Researcher: The nanobody covers a surface of helices and neighbouring loops on a bacterial GAF domain-containing protein.

The target sequence is MTTASSSASPVLSDIEQFSSLLERHGVHTALQYLNSRTSHRYTGIFRFDGDQLRNVALYDRRDPVNVVHGPDAPLEASYCILLTRQQSPLEITDAATDPRLSHLINKPVQSYCGVLIRDNEGRPFGSLCHFDTQRCQERTTDLPLMEAAADLLYNHLHPTDAK

The starting nanobody is QVQLVESGGGLVQAGGSLRLSCVVSGSISDSRILGWYRQAPGKQRELVAAIISGRSIYYVDSVKGRFTISKDNAKKTVYLQMNSLKPEDTADYFCNLKDLTSDREEVWGQGTQVTVSS

Predicted structure:
Amino acid sequence: MTTASSSASPVLSDIEQFSSLLERHGVHTALQYLNSRTSHRYTGIFRFDGDQLRNVALYDRRDPVNVVHGPDAPLEASYCILLTRQQSPLEITDAATDPRLSHLINKPVQSYCGVLIRDNEGRPFGSLCHFDTQRCQERTTDLPLMEAAADLLYNHLHPTDAK
Amino acid sequence: QVQLVESGGGLVQAGGSLRLSCVVSGSISDSRILGWYRQAPGKQRELVAAIISGRSIYYVDSVKGRFTISKDNAKKTVYLQMNSLKPEDTADYFCNLKDLTSDREEVWGQGTQVTVSS
């Protein structure tokens, strides 16, 4: 038997809870958990498909019971193109003033926090992100959880690739 | 039964480097968290670095850019490369393995002491 409990590690405990929710209740509940930890309205999973960004799953806190799907979009017109270029987490608190987005004419998404979802060979598969049509004053502190969740989500969606 | 054996601790001057090793016996899966923790005298044990789900990596802010966690699956070994060591890094360092599956098994090593002199 393990003796006294080990030191607290909030990030690892959060990952364990995410994994349990994903295993027991599926993707929608797992996204709801992630979304509950941020002020963004939406949390979504997107897949890269050539020059297109395909929505795999979308959670909307204003419609939490229903499983919804967002529209597909050109990858070049999405914020996820920046993820593919920098290969690291992306956070935008105010899209209207962010110079990284000057190439976009229309910016309906005003706040965004995203990480890459990678396959088991490390190649970009898609993205896991929080986003909103309004700017967000708070920066997320959840990037480690999001990165681990992205790996767990990939394996959940591709059980024959999990190794 | 999984067992963890750490090695590589010792005495080093500030600015120096050490590499800790943790040899894992038994089976390993990508559903596991492999971590390094440390405990300084009179303080609570804290997470230093972890590999989550096989490749997601976390570092506590105080070691980012100085420490690197890695693994070698063929040798069943987890490493912690510690560069630019500071006296504040003085602690007992423990390897930890936590299973994310329904078993939820957690295993600790016995630790290896790192002492950084000024």
């Amino acid at each position: 038997m393990t003796t006294a409990s080990s030191s607290a590690s909030p990030v690892l405990s959060d990952i364990e809870q995410f994994s349990s929710l994903l295993e027991r209740h599926g993707v929608h509940t797992a996204l709801q958990y992630l979304n509950s930890r941020t002020s963004h309205r939406y949390t979504g999973i997107f897949r890269f498909d050539g020059d297109q960004l395909r929505n795999v799953a979308l959670y909307d806190r204003r419609d939490p019971v229903n499983v919804v799907h967002g529209p597909d979009a050109p990858l070049e017109a999405s914020y996820c193109i920046l993820l593919t270029r920098q290969q690291s987490p992306l956070e935008i608190t105010d899209a209207a003033t962010d110079p990284r987005l000057s190439h976009l004419i229309n910016k309906p998404v005003q706040s965004y926090c995203g990480v890459l979802i990678r396959d088991n060979e490390g190649r970009p598969f898609g993205s896991l992100c929080h986003f909103d049509t309004q700017r967000c004053q708070e920066r997320t502190t959840d990037l480690p959880l999001m990165e681990a969740a992205a790996d767990l989500l990939y394996n959940h969606l591709h059980p024959t690739d999990a190794k | 039964q999984v067992q963890l054996v750490e090695s590589g601790g010792g005495l080093v001057q500030a600015g120096g480097s050490l590499r800790l090793s943790c040899v894992v016996s038994g089976s390993i899966s990508d559903s596991r968290i492999l971590g390094w923790y440390r405990q300084a005298p009179g303080k609570q044990r804290e997470l230093v670095a972890a590999i989550i789900s096989g490749r997601s990596i976390y570092y506590v802010d105080s070691v980012k850019g100085r420490f690197t966690i890695s693994k070698d699956n063929a040798k069943k070994t987890v490493y912690l490369q510690m560069n630019s060591l500071k006296p504040e890094d003085t602690a007992d360092y423990f390897c930890n393995l936590k299973d994310l599956t329904s078993d939820r098994e957690e295993v600790w090593g016995q630790g290896t002491q790192v002492t950084v002199s000024s």

Modeller: Every structure and binding verdict here comes from computation, not measurement. Numbering runs sequentially along each chain, without an antibody scheme.

Researcher: The first candidate has aspartate in place of Ile33, leucine in place of Ile52 and asparagine in place of Thr101. Both isoleucines touch target Leu12, Ile52 also meets Ile15 and Ala148, and Thr101 grazes Glu23. What happens?

Modeller: It is predicted to bind worse, with no reliable placement. Charge beside a hydrophobic patch may be responsible, but the three effects cannot be separated.

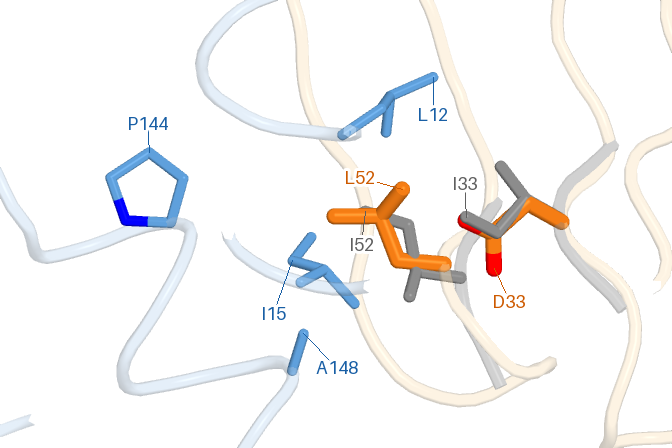
Leucine in place of Ile52 and aspartate in place of Ile33, overlaid on the earlier pose, with old side chains gray, new ones orange and target Leu12, Ile15 and Ala148 blue. In every panel, a dashed line is a polar contact in that particular model; the discussion ignores those that don't recur across predictions.

Researcher: What about valine in place of Lys98, which forms a salt bridge from CDR3 to target Glu16?

Modeller: That is predicted to be deleterious, and the binding geometry becomes uncertain. Short, uncharged valine cannot make the bridge, which probably explains the loss.

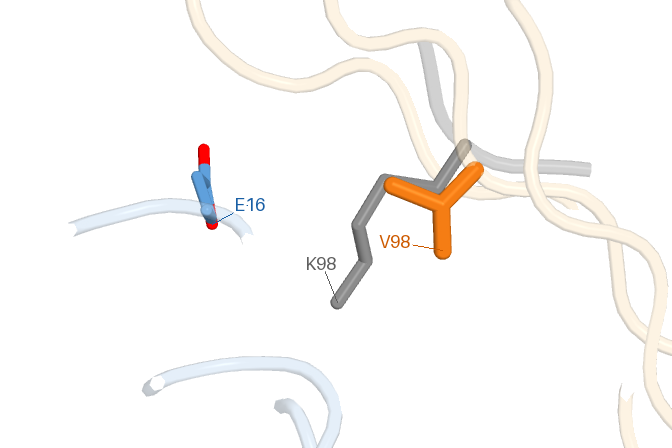
Valine in place of Lys98, near target Glu16.

Researcher: And leucine in place of Tyr58, with arginine in place of Ser102? Tyr58 rests against target Val11 and Pro144, while Ser102 has no consistent partner.

Modeller: This comes out ahead in the prediction and becomes the current lead. Leu58 touches target Val11 and Leu12, while Arg102 finds no lasting contact. Binder Leu100 moves its packing from target Glu16 to Leu152. Leucine at 58 may fit the hydrophobic helix better, though neither replacement is isolated.

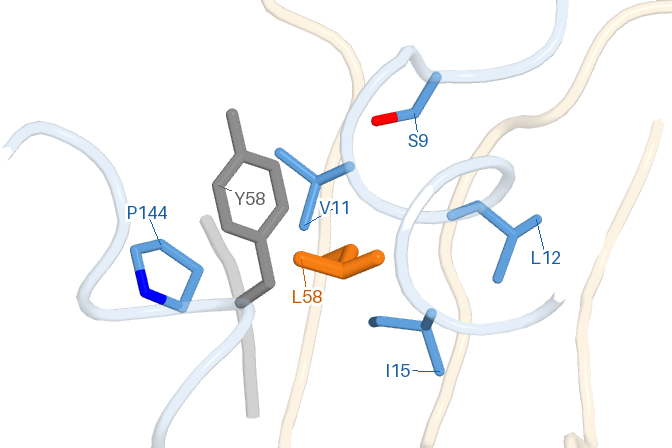
Leucine in place of Tyr58, near target Val11, Leu12 and Pro144.

Researcher: Binder Ser53 now lies against target Asp151. How does isoleucine in its place fare?

Modeller: It comes out behind in the prediction. Ile53 touches target Asp151 and Leu152, but binder Ile52 loses target Ala148. The branched side chain may disturb its neighbour's packing.

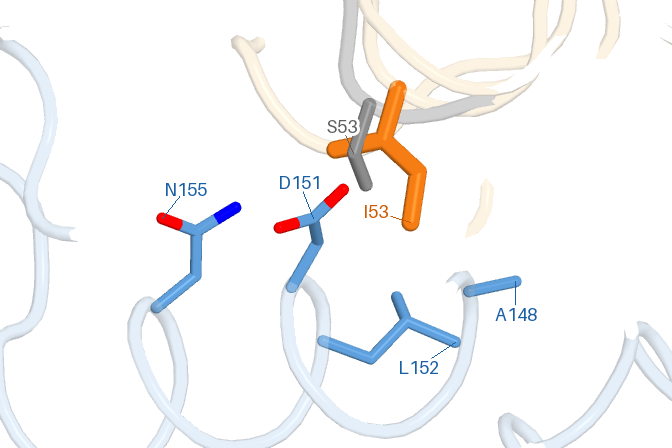
Isoleucine in place of Ser53, near target Ala148, Asp151 and Leu152.

Researcher: Take asparagine in place of that same Ser53, plus glycine in place of Asp30, which hydrogen-bonds to target Asn120 and Asn155.

Modeller: The pair is predicted to be neutral, so the current lead stays. Gly30 makes no stable contact, while Asn53 touches target Leu152 and hydrogen-bonds to Asn155. Gain and loss may cancel.

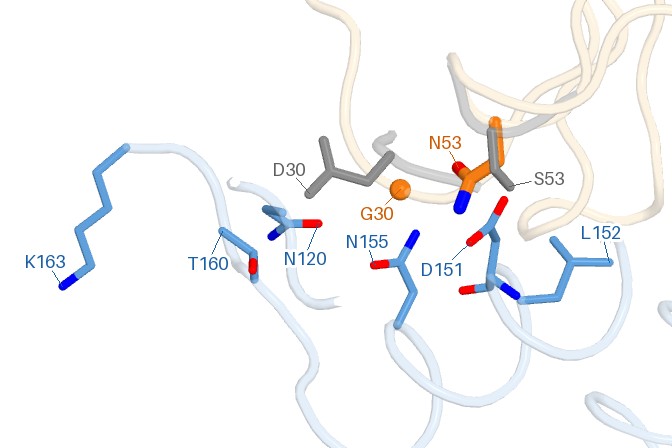
Asparagine in place of Ser53 and glycine in place of Asp30, near target Asn120, Leu152 and Asn155.

Researcher: What of glutamate in place of Ile28, histidine in place of Arg55 and glutamine in place of Leu100? Ile28 has no regular partner. Arg55 touches target Arg118, bonds to Asp119's backbone and forms a salt bridge with Asp151. Leu100 meets target Ser19 and Leu152.

Modeller: Predicted binding is far worse, with no dependable pose. Histidine is shorter and mostly uncharged, so a lost salt bridge is one plausible cause.

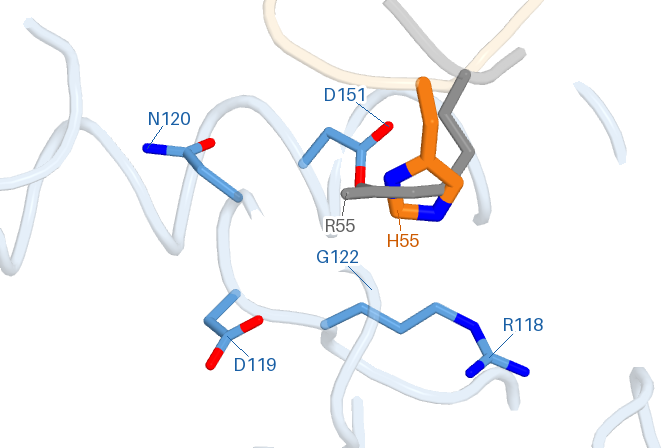
Histidine in place of Arg55, near target Arg118, Asp119 and Asp151.

Researcher: And threonine in place of Ser31, a CDR1 residue that hydrogen-bonds to target Asn155?

Modeller: It is predicted to bind worse. Thr31 loses that bond. Binder Ser53 picks up target Asn155 and Leu152, but binder Ile52 and Leu100 lose Ala148 and Leu152, respectively. The extra methyl may nudge the loops out of position.

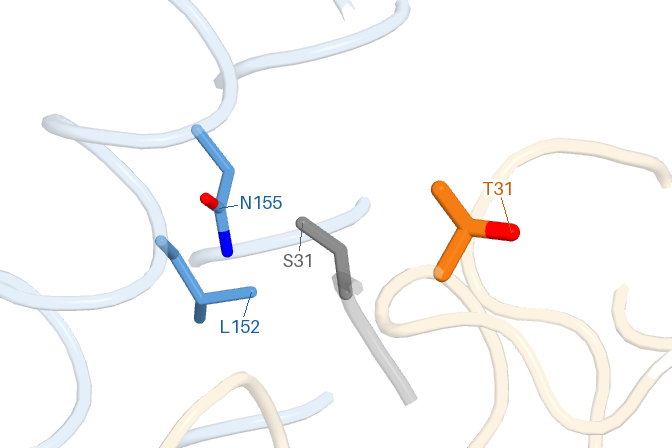
Threonine in place of Ser31, near target Leu152 and Asn155.

Researcher: Suppose glutamate goes in place of Ser31 and tyrosine in place of Arg55, the partners of target Asn155 and Asp151.

Modeller: The prediction puts that behind the current lead. Glu31 sits near target Glu23, where like charges probably repel. Tyr55 lies along the target loop from Asn120 to Gly122 and its backbone bonds to Asp151, but the salt bridge is gone.

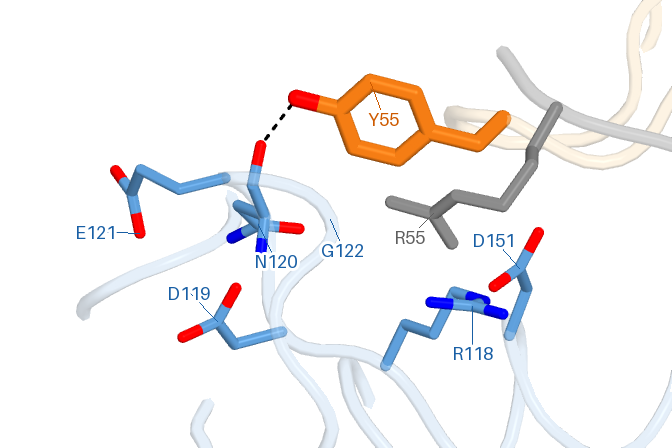
Tyrosine in place of Arg55, near target Asn120, Glu121, Gly122 and Asp151.

Researcher: What about tyrosine in place of Ile52 and threonine in place of Ser56? Both old residues touch target Ala148, and Ile52 also touches Ile15.

Modeller: Together they are predicted to be strongly deleterious, and no convincing arrangement emerges. Both add bulk where CDR2 meets the helices, so crowding is plausible.

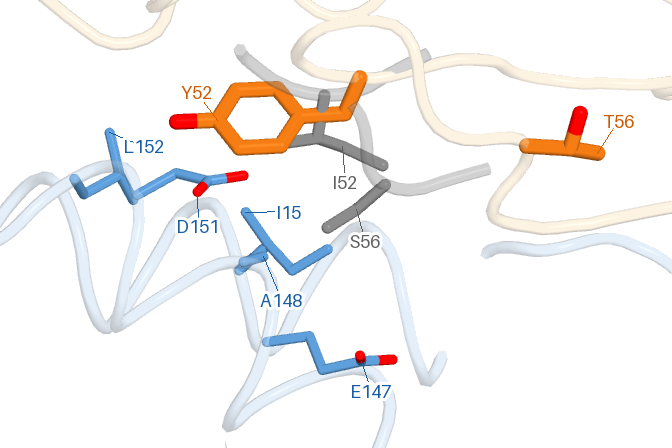
Tyrosine in place of Ile52 and threonine in place of Ser56, near target Ile15 and Ala148.

Researcher: Consider phenylalanine in place of Arg55, which pairs with target Asp151, and glutamate in place of Leu100, which lies against target Ser19 and Leu152.

Modeller: This comes out far behind in the prediction, without a trustworthy pose. It removes a positive charge and puts an acid at a partly hydrophobic contact, and either could hurt.

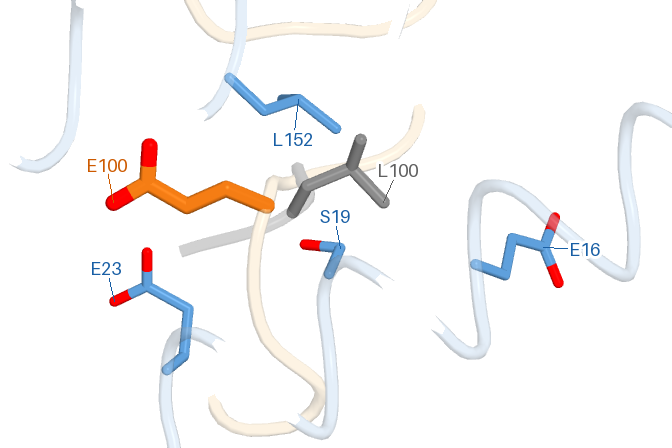
Glutamate in place of Leu100, overlaid on the earlier pose, near target Glu16, Ser19, Glu23 and Leu152.

Researcher: At those same contacts, how about glutamate in place of Arg55 and methionine in place of Leu100?

Modeller: It is predicted to bind far worse, and its placement is unresolved. Methionine stays hydrophobic, so repulsion between Glu55 and target Asp151 is the likelier cause, though unproven.

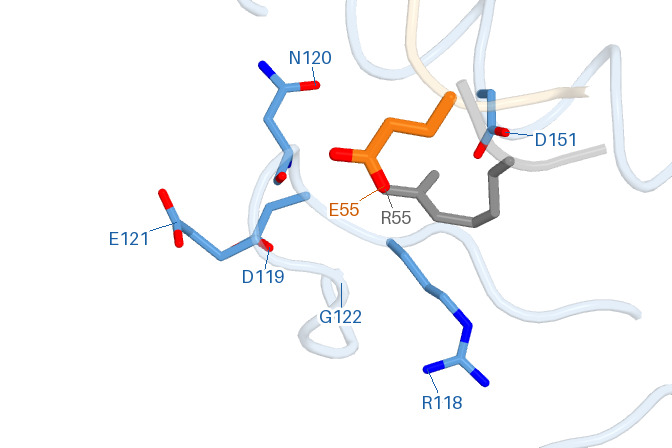
Glutamate in place of Arg55, near target Arg118, Asp119 and Asp151.

Researcher: What happens with arginine in place of Asp30, which hydrogen-bonds to target Asn120 and Asn155?

Modeller: That is predicted to bind far better and becomes the current lead. Arg30 keeps a bond to target Asn120, lies against Asn120 and Asn155, and bonds to His158's backbone. Its reach and hydrogen-bond donors probably suit this polar edge, although binder Arg104 loses its contact with target Ser20.

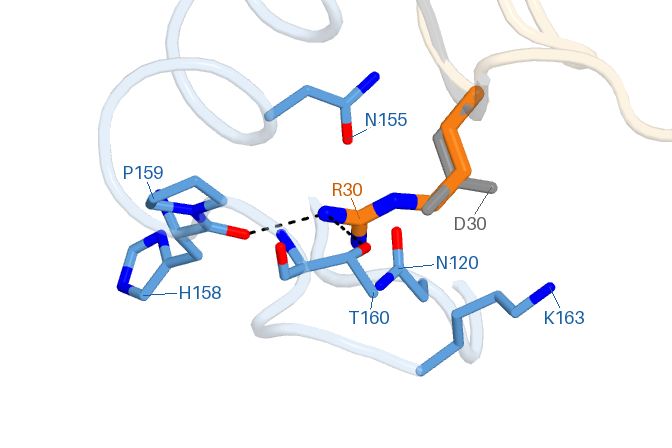
Arginine in place of Asp30, near target Asn120, Asn155 and His158.

Researcher: Take aspartate in place of Arg55, asparagine in place of Ser56 and glutamate in place of Arg104. Their target partners include Asp151, Ala148 and the Glu16 backbone, respectively.

Modeller: The combination is predicted to be deleterious, and the nanobody shifts. Asp55 has no persistent partner, Asn56 meets target Pro144 and Glu147, and Glu104 only brushes Ser19. Added negative charge probably suits this acidic surface poorly.

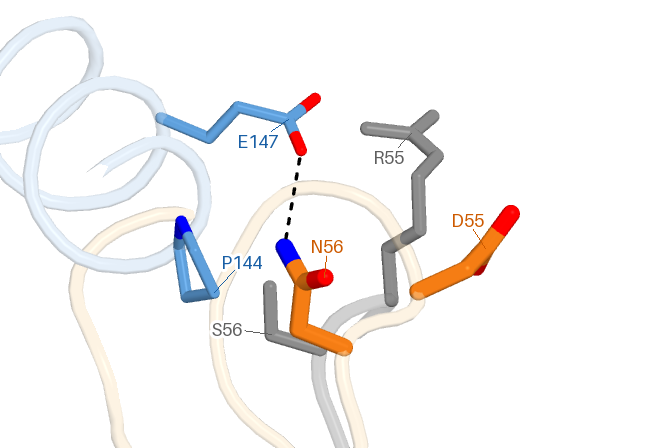
Aspartate in place of Arg55 and asparagine in place of Ser56, with the old binder overlaid on the new pose, near target Pro144 and Glu147.

Researcher: And aspartate in place of Ser31, arginine in place of Gly54 and alanine in place of Ser56? Ser31 bonds to target Asn155, Gly54 has no settled contact, and Ser56 touches target Ala148.

Modeller: These are predicted to be beneficial, and all three join the current lead. Arg54 forms a salt bridge with target Asp151 and bonds to Asn120, Asn155 and Arg118's backbone, while binder Arg30 gives up Asn120. Asp31 keeps the bond to target Asn155 and touches Leu152, and Ala56 rests on target Glu147 and Ala148. The arginine network looks important, but the credit cannot be divided.

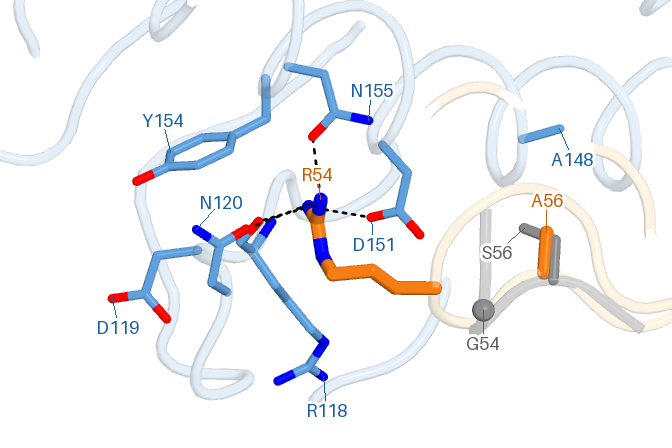
Arginine in place of Gly54 and alanine in place of Ser56, near target Asn120, Ala148, Asp151 and Asn155.

Researcher: What of arginine in place of Ser53, serine in place of Ala56 and aspartate in place of Leu58? On the target, Ser53 meets Asp151 and Asn155, Ala56 meets Glu147 and Ala148, and Leu58 meets Val11 and Leu12.

Modeller: That falls far behind in the prediction, with an altered pose. Arg53 bonds to the target loop around Asn120 and Asp58 bonds to target Ser9, but Ser56 disengages and binder Ile52 loses target Leu12 and Ile15. New polar bonds apparently cannot repay the lost hydrophobic packing.

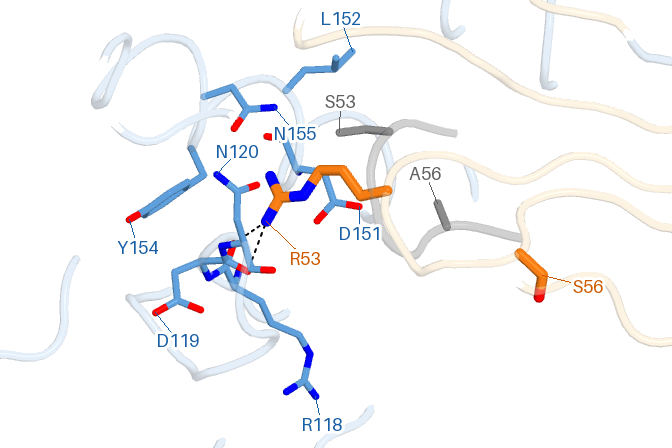
Arginine in place of Ser53 and serine in place of Ala56, near target Arg118, Asn120 and Asp151.

Researcher: Which design is best overall?

Modeller: The one carrying Arg30, Asp31, Arg54, Ala56, Leu58 and Arg102. It is predicted to bind far better than the start, with a confidently modelled interface.

Its sequence is QVQLVESGGGLVQAGGSLRLSCVVSGSISRDRILGWYRQAPGKQRELVAAIISRRAILYVDSVKGRFTISKDNAKKTVYLQMNSLKPEDTADYFCNLKDLTRDREEVWGQGTQVTVSS

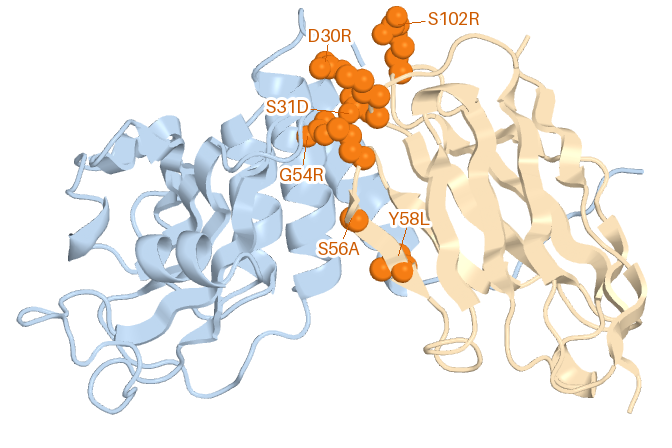
The final complex, with the target pale blue, the binder pale orange and side chains that differ from the start as orange spheres.

Researcher: So what does this target want from a binder?

Modeller: The predictions favor aliphatic side chains at binder positions 33, 52 and 58 over the patch formed by target Val11, Leu12, Ile15 and Ala148, with binder Leu100 against target Leu152. Around these they favor long, positive side chains: Arg54 and Arg55 at target Asp151, Lys98 at target Glu16, and Arg30 reaching target Asn155 and His158. Of these, only positions 30 and 98 have support from single replacements.

They also favor small residues at binder positions 53 and 56, and a short hydrogen-bonding one at 31. They disfavor bulk at 52 or 53, threonine at 31, and acids facing the hydrophobic patch or the target's own carboxylates.